# Mutating a minibinder against a phage head-tail adaptor

The target is a phage head-tail adaptor from Alphaproteobacteria.

Target sequence: MKAPVRVGDLRHRVIIESAVRTSDGAGGSTTEWNTVAEVWAAIWSRTADESFTLDRVAGTASHDIWIRHRSDVTPAMRFRCGARIFDILGAIDVEDRNAWLKCPCAERDL

Starting binder sequence: SREELRRELIEIYELFAEALKEAGLEPNDPSYLAIFVNMLQHELEKGDYDAEILREVLEEARADPAFRSPEMQEYLARFEKFLKKLEASQ

Predicted complex (target, then binder):
Amino acid sequence: MKAPVRVGDLRHRVIIESAVRTSDGAGGSTTEWNTVAEVWAAIWSRTADESFTLDRVAGTASHDIWIRHRSDVTPAMRFRCGARIFDILGAIDVEDRNAWLKCPCAERDL
Amino acid sequence: SREELRRELIEIYELFAEALKEAGLEPNDPSYLAIFVNMLQHELEKGDYDAEILREVLEEARADPAFRSPEMQEYLARFEKFLKKLEASQ
């Protein structure tokens, strides 16, 4: 199966972030986001037809974000592109050859 | 020879990075020259070079107006020479 994305489609600079919980000293905790990497990405919106799928993983995603393959991307992470935040729902090596990573994402409102 | 390939890719990257600077473009410019330079940087950082992707990138660059000058065509010829060595090493 061939990925539909090309290097020329990678037109957005995004930051890959991971969550770290930090104690606030009062019995609670706060979440801090650490930079894992900054990469070029393709940010592709899902159409209305794609948004109505019955696949639970794909059915909640608003975007598919494509990057060059890396092994350290997990659903506990997010992409940040300026003020836009995309929670990562999955990370799929669609060609099974360590070339591309398809990341279904849910974009946060604000 | 992997270290030799890396040195060659660094030299090629530096040619294109200087061209980007001379064009007055920032590294995050949406032009294909900026994307191309950042892709080479990414491949150098990653350290395992994908010949199929690099061949596609060469084809896209040859079709892009930013690469049509004689200087850029010479740089693309050097890139293809490197790429042929990489493909032979597969």
């Amino acid at each position: 199966m061939k990925a539909p994305v090309r290097v020329g489609d990678l037109r957005h600079r995004v930051i890959i972030e991971s969550a770290v919980r930090t104690s606030d000293g009062a019995g609670g905790s706060t979440t801090e986001w650490n930079t894992v990497a900054e990469v070029w990405a393709a940010i592709w919106s899902r159409t209305a037809d794609e948004s109505f799928t019955l696949d639970r993983v794909a059915g909640t995603a608003s975007h598919d974000i494509w990057i060059r393959h890396r092994s350290d991307v997990t659903p506990a992470m997010r992409f940040r592109c300026g003020a836009r935040i995309f929670d990562i729902l999955g990370a799929i090596d669609v060609e099974d050859r360590n070339a591309w990573l398809k990341c279904p994402c849910a974009e946060r409102d604000l | 020879s992997r270290e030799e390939l890396r040195r060659e890719l660094i030299e090629i990257y530096e040619l294109f990075a200087e061209a980007l600077k001379e064009a007055g473009l920032e590294p995050n410019d949406p032009s294909y020259l900026a994307i191309f330079v950042n892709m080479l940087q990414h491949e150098l950082e990653k350290g395992d070079y994908d010949a199929e992707i690099l061949r596609e990138v060469l084809e896209e660059a040859r079709a892009d107006p930013a690469f049509r000058s004689p200087e850029m065509q010479e740089y693309l010829a050097r890139f293809e020479k490197f790429l042929k060595k990489l493909e032979a090493s597969q």

All structures and changes in binding described here are computed, not measured, and reflect how a predictive model rates each variant's interface.

## Round 1: H42Y

H42, in the binder's second helix, rests against target R68. With tyrosine in its place, the modelled interaction gets stronger. Y42 keeps the R68 contact and adds a hydrogen bond to the backbone of target H69, probably because the longer side chain carries a hydroxyl within reach of that loop. H42Y is carried forward.

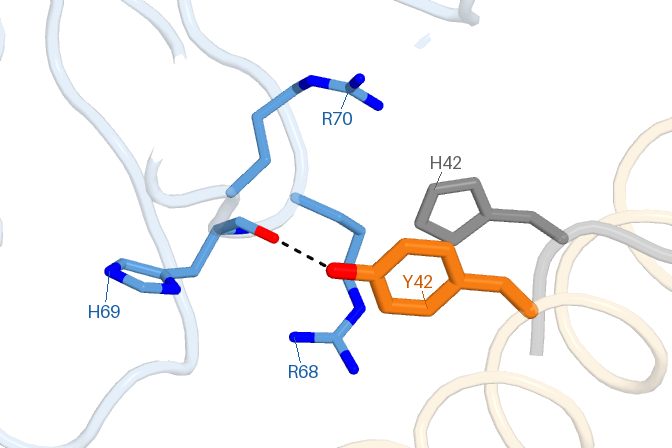
H42Y beside target R68, H69 and R70, with the old side chain in gray, the new one in orange and target residues in blue. Throughout, dashed lines are the polar contacts of just the one model drawn; the text goes by what most predictions agree on, which may be fewer bonds.

## Round 2: P30Y

The binder's loop residue P30 hydrogen-bonds through its backbone to target R11. Mutating it to tyrosine weakens the modelled interaction, and the mutation is dropped. The variant cannot be placed reliably on the target. Proline restricts the backbone, so its loss may loosen the loop without enough compensation in this sequence.

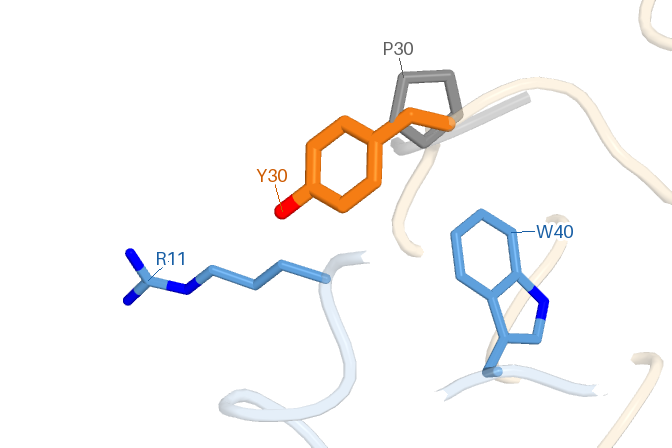
P30Y with target R11 and W40.

## Round 3: Y32V/M39D

In the binder's second helix, Y32 grazes target V7, G8 and R11, while M39 lies against V7 and R68. When they become valine and aspartate, the modelled interaction is far weaker than for the best design so far. No dependable binding geometry emerges. Burying a carboxylate beside target V7 is a plausible cost, though the loss of the tyrosine ring may contribute.

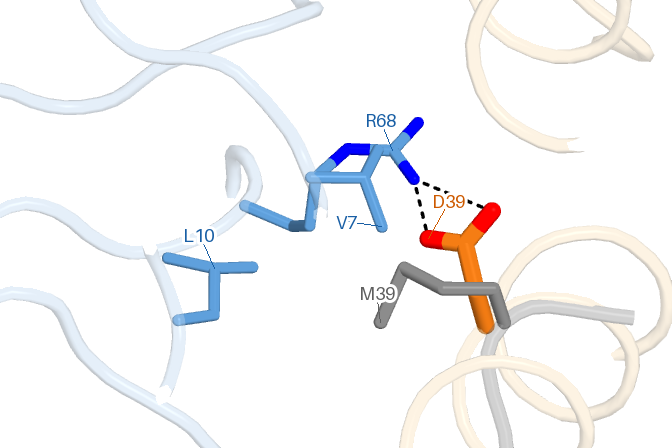
M39D among target V7, L10 and R68.

## Round 4: R6S/K46E

Binder R6 has no stable contact with the target, and binder K46 hydrogen-bonds to the backbone of target N98. Serine and glutamate at these positions leave the modelled interaction about the same, so neither is kept.

Binder E46 only brushes target R70. Elsewhere, binder E52 gains a salt bridge to target K2, and binder M39 loses contact with target R68. The gains and losses may cancel, or the lysine's hydrogen bond may simply matter little.

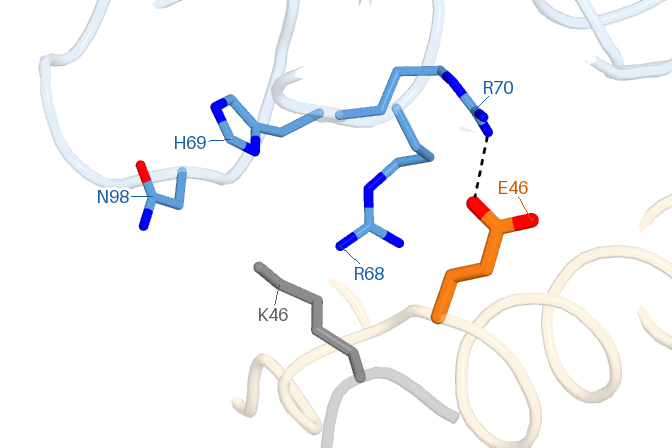
K46E near target R68, H69, R70 and N98.

## Round 5: I53Q

I53, in the binder's third helix, nestles against target R68, A99 and W100. Glutamine here makes the modelled interaction much weaker and leaves the binder's placement uncertain. The likely reason is that an amide gives up hydrogen bonds to water on entering a site that suits a hydrocarbon.

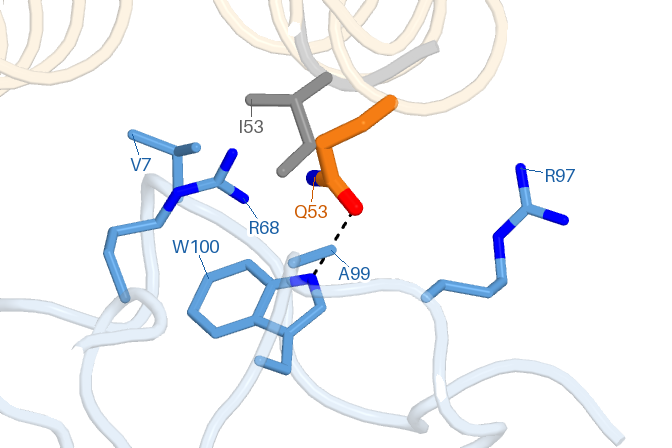
I53Q surrounded by target V7, R68, R97, A99 and W100.

## Round 6: M39V

Binder M39, which touches target V7 and R68, becomes valine. The modelled interaction gets weaker, and the new contacts cannot be assigned reliably. Nonpolar character alone seems insufficient: valine lacks methionine's reach and flexibility, and its branching near the backbone is less favorable in a helix.

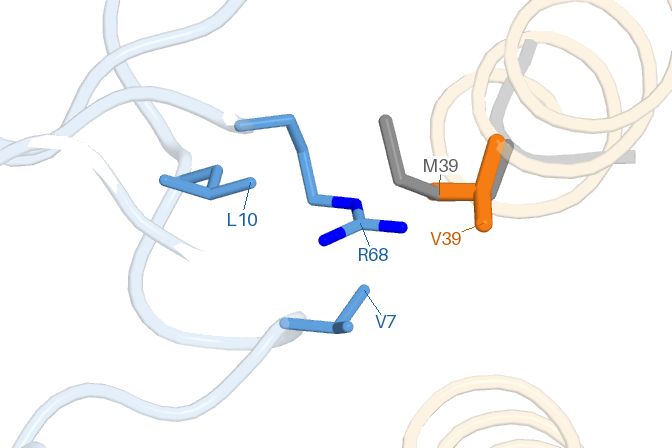
M39V with target V7, L10 and R68.

## Round 7: I53E

Glutamate replaces binder I53 at its contact with target R68, A99 and W100. The result is a far weaker modelled interaction, with no well-defined complex. Although target arginines are close by, their attraction apparently cannot repay the cost of burying a charge and losing the isoleucine's fit.

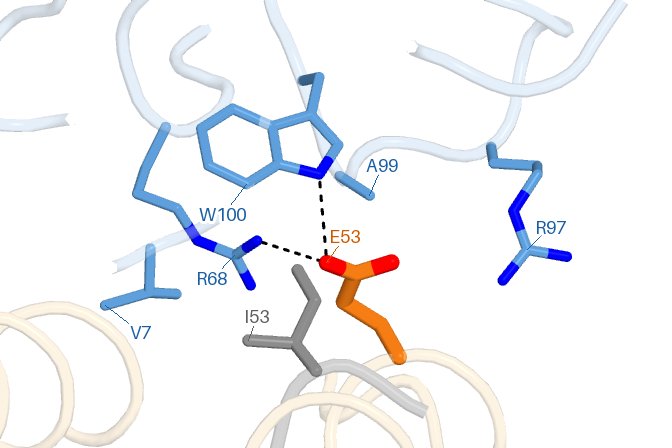
I53E among target V7, R68, R97, A99 and W100.

## Round 8: I53L/V57E

These binder residues lie a helical turn apart, I53 against target R68, A99 and W100, and V57 against target V7. With leucine and glutamate, the modelled interaction weakens sharply and the docking is unresolved. A charge facing target V7 is the more obvious suspect, but leucine also differs from isoleucine in shape, and neither mutation is tested alone.

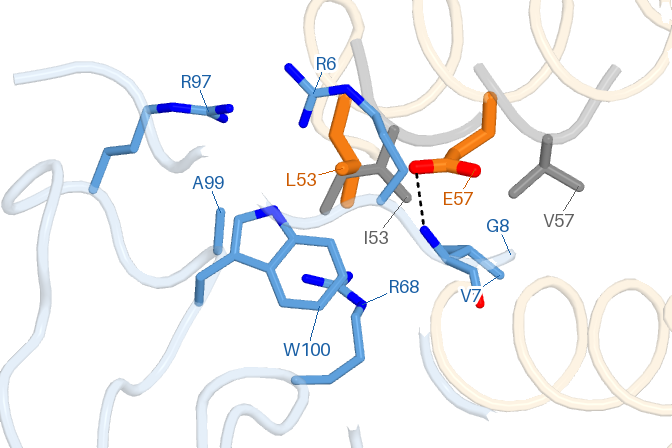
I53L/V57E opposite target R6, V7, G8, R68, R97, A99 and W100.

## Round 9: I35E/D50G

I35 in the binder's second helix contacts target R11 and W40, and D50 in the following loop forms a salt bridge with target R97. Changing them to glutamate and glycine leaves the modelled interaction much weaker, without a trustworthy arrangement of the chains. The pair removes both a nonpolar side chain and a complementary charge, and either loss could be responsible.

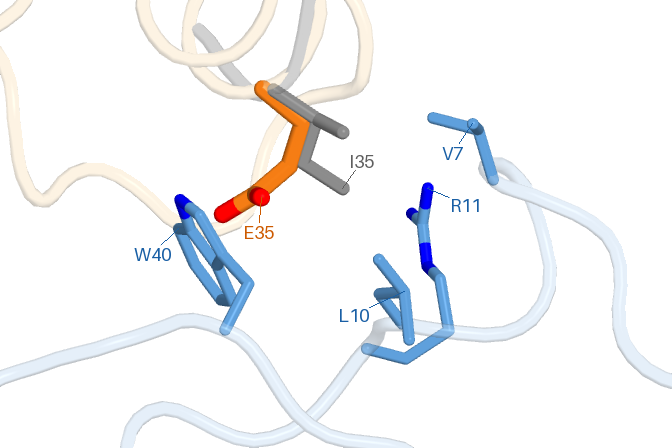
I35E, laid onto the earlier design's pose, with target V7, L10, R11 and W40.

## Round 10: Y32A/E60N

Binder Y32 lightly touches target V7, G8 and R11. Binder E60, in the third helix, makes a salt bridge to target R6 and a hydrogen bond to the backbone of G8. Alanine and asparagine weaken the modelled interaction, and the binding mode becomes unclear. Asparagine cannot form the salt bridge and alanine covers little surface, so both may play a part.

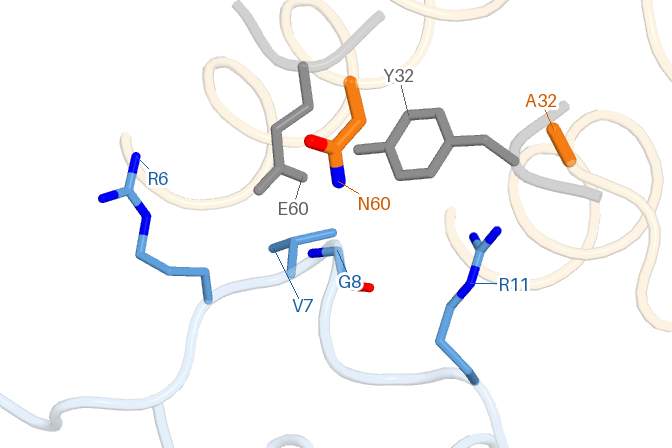
Y32A/E60N near target R6, V7, G8 and R11.

## Round 11: N28G/M39V

The binder's loop residue N28 leans on target R13, while binder M39 meets target V7 and R68. With glycine and valine, the modelled interaction gets far weaker, and no reliable complex is predicted. M39V alone costs less in round 6, which suggests that N28G adds a penalty, perhaps by removing the R13 contact or making the loop more flexible.

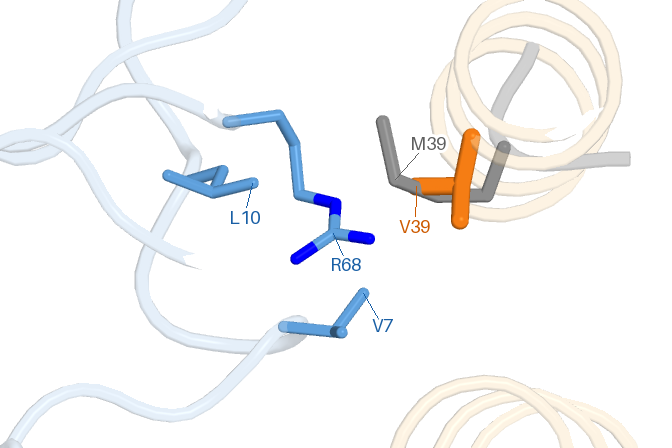
M39V beside target V7, L10 and R68.

## Round 12: N28M

Binder N28, next to target R13, now becomes methionine. The modelled interaction is weaker. M28 still lies against R13, while binder E56 loses its contact with target R6 some way off. These contacts do not clearly explain the decline.

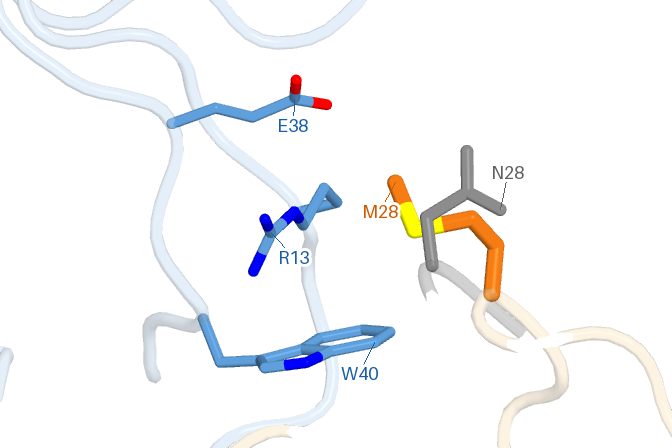
N28M with target R13, E38 and W40.

## Round 13: P30L/N38H

Binder P30 has its backbone hydrogen bond to target R11, and binder N38, in the second helix, touches target W40. Leucine and histidine give a weaker modelled interaction.

L30 rests on R11 without the hydrogen bond, and H38 both contacts W40 and hydrogen-bonds to it. The change in the loop may outweigh what histidine adds. A new hydrogen bond does not by itself ensure a better prediction.

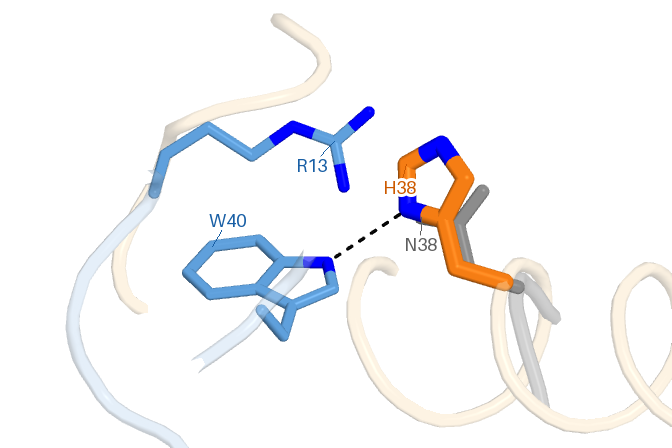
N38H next to target R13 and W40.

## Round 14: E52Q/E56K

On the binder's third helix, E52 forms a salt bridge with target R97 and E56 lies against target R6. The modelled interaction weakens when they become glutamine and lysine, and the binder's position is left in doubt. Neutralizing one charge and reversing the other probably suits this arginine-rich surface poorly. The best design so far still carries only H42Y.

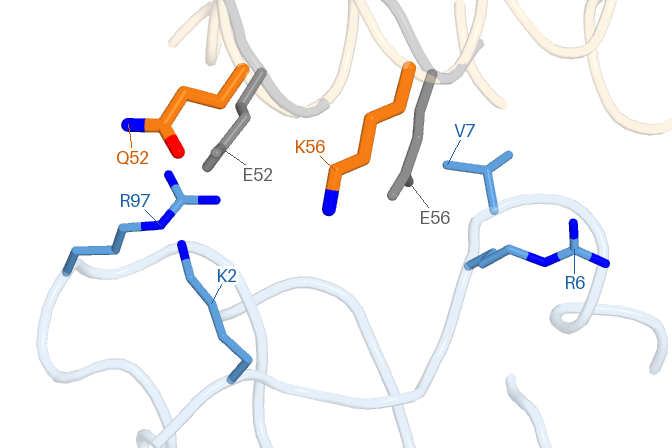
E52Q/E56K facing target K2, R6, V7 and R97.

## Round 15: P30Y/N38Y

Tyrosines replace binder P30, whose backbone bonds to target R11, and binder N38, which touches target W40. The modelled interaction gets far stronger, and both mutations are carried forward.

Y30 lies against target R11 and W40, and Y38 against target V39 and W40. Binder N28 gains hydrogen bonds to target R13 and E38, and binder K46 bonds to target H69, while binder I35 loses contact with target R11.

The rings probably help by covering more of the tryptophan's broad surface. Since P30Y alone is unfavorable in round 2, N38Y makes the difference here, but whether it needs Y30 as a partner is untested.

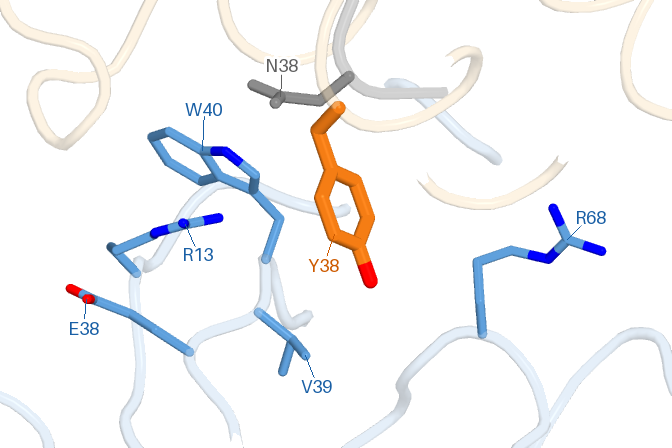
N38Y among target R13, E38, V39, W40 and R68.

## Round 16: N28E/E43Q

Binder N28 now hydrogen-bonds to target R13 and E38, and binder E43, in the second helix, forms a salt bridge with target R68. Mutation to glutamate and glutamine greatly weakens the modelled interaction, leaving no credible pose. Binder E28 may be repelled by target E38, and Q43 lacks the charge to pair with R68, but the two effects cannot be separated.

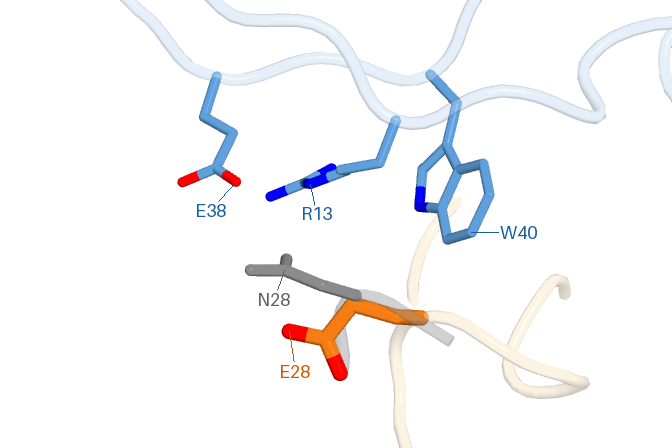
N28E, laid onto the earlier design's pose, with target R13, E38 and W40.

## Round 17: A34I

A34, in the binder's second helix, makes only glancing contact with target W40. With isoleucine there, the modelled interaction is much weaker and the complex is poorly defined. Crowding is the likely cause: binder Y30, I35 and Y38 already gather around W40 and may leave little room for a branched side chain.

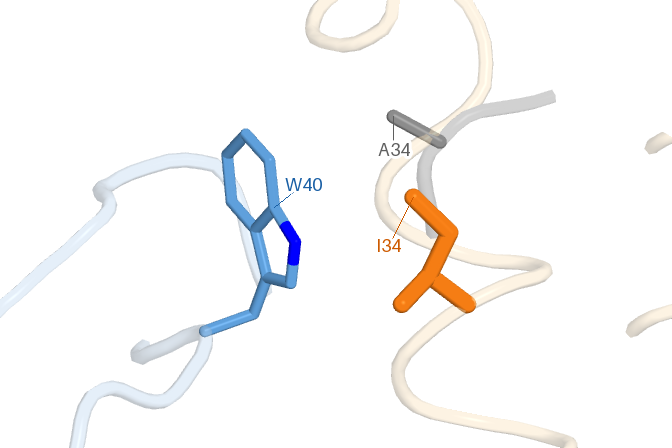
A34I, laid onto the earlier design's pose, beside target W40.

## Round 18: Y30K/I35F

Binder Y30 contacts target R11 and W40, and binder I35 contacts target L10 and W40. Lysine and phenylalanine make the modelled interaction far weaker than for the best design so far.

F35 keeps the same partners, but K30 only skims W40. Binder N28 loses its hydrogen bonds to target R13 and E38, and binder Y32 comes away from target V7. New contacts from binder K46 to target N98 and binder E52 to target K2 do not compensate. Trading a ring for a positive charge near target R11 may unsettle the loop, though the bulkier F35 could also shift the fit.

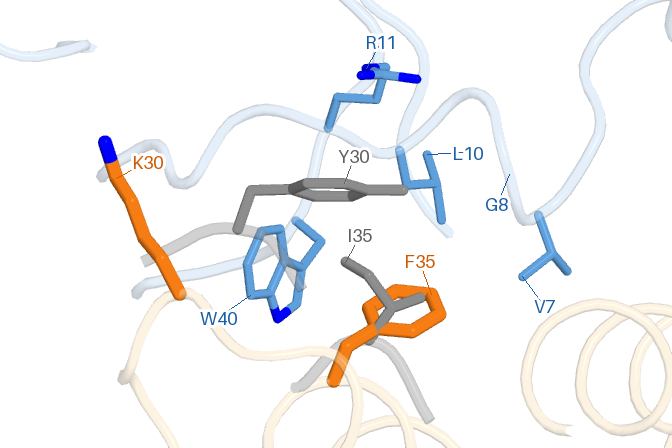
Y30K/I35F with target V7, G8, L10, R11 and W40.

## Round 19: I10E/Y32F

Binder I10, in the first helix, has no consistent target contact, while binder Y32 sits against target V7. With glutamate and phenylalanine, the modelled interaction gets stronger, and both mutations are kept.

E10 likewise makes no lasting contact, and F32 stays on V7. Binder E56 loses its contact with target R6, and binder E60 its hydrogen bond to the backbone of target G8, so the contacts do not explain the gain. Phenylalanine may suit the nonpolar valine better, or the added negative charge may favor this basic surface from a distance.

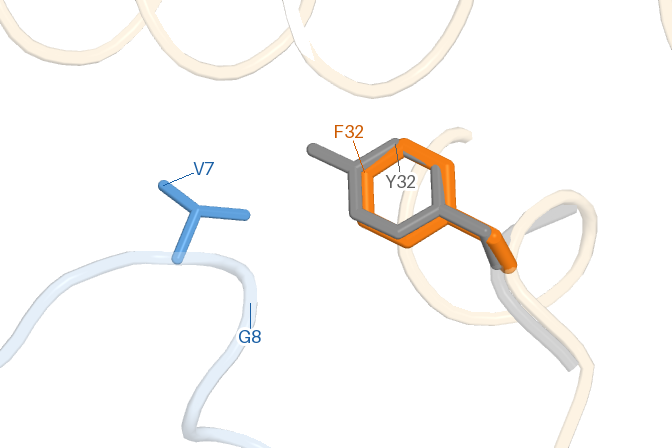
Y32F next to target V7 and G8.

## What the target wants from a binder

The best design overall carries I10E/P30Y/Y32F/N38Y/H42Y, and its modelled interaction is far stronger than that of the starting design, with a confidently predicted interface.

Final binder sequence: SREELRRELEEIYELFAEALKEAGLEPNDYSFLAIFVYMLQYELEKGDYDAEILREVLEEARADPAFRSPEMQEYLARFEKFLKKLEASQ

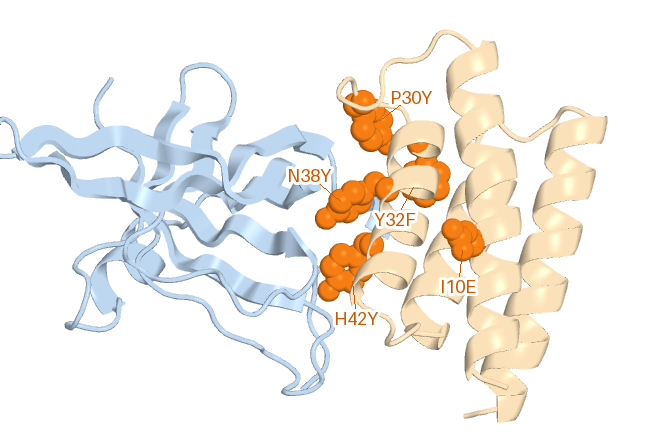
The whole final complex, with the target in pale blue, the binder in pale orange and side chains that differ from the start as orange spheres.

The predictions favor aromatic and nonpolar cover around target W40. On the binder, this means tyrosines together at 30 and 38, isoleucine at 35 and a small residue at 34. Nearby, asparagine at binder position 28 fares better against target R13 than any variant that replaces it.

They also favor a hydrophobic center, with binder F32, M39 and V57 around target V7, and binder I53 against target R68, A99 and W100. Single mutations support the long methionine at 39 and the nonpolar isoleucine at 53. They also support tyrosine at binder position 42, which lies on target R68 and reaches the backbone of H69.

Around this center, the predictions favor acidic partners for the target's arginines: binder E43 for R68, and binder D50 and E52 for R97, although that evidence comes from paired mutations. The binder changes they most clearly disfavor are a polar or charged residue at 53, a shorter one at 39, added bulk at 34, and tyrosine at 30 without its counterpart at 38. Less directly, they argue against acids at nonpolar positions 35, 39 and 57, and against lysines at 30 and 56, where the binder faces the target's own positive charges.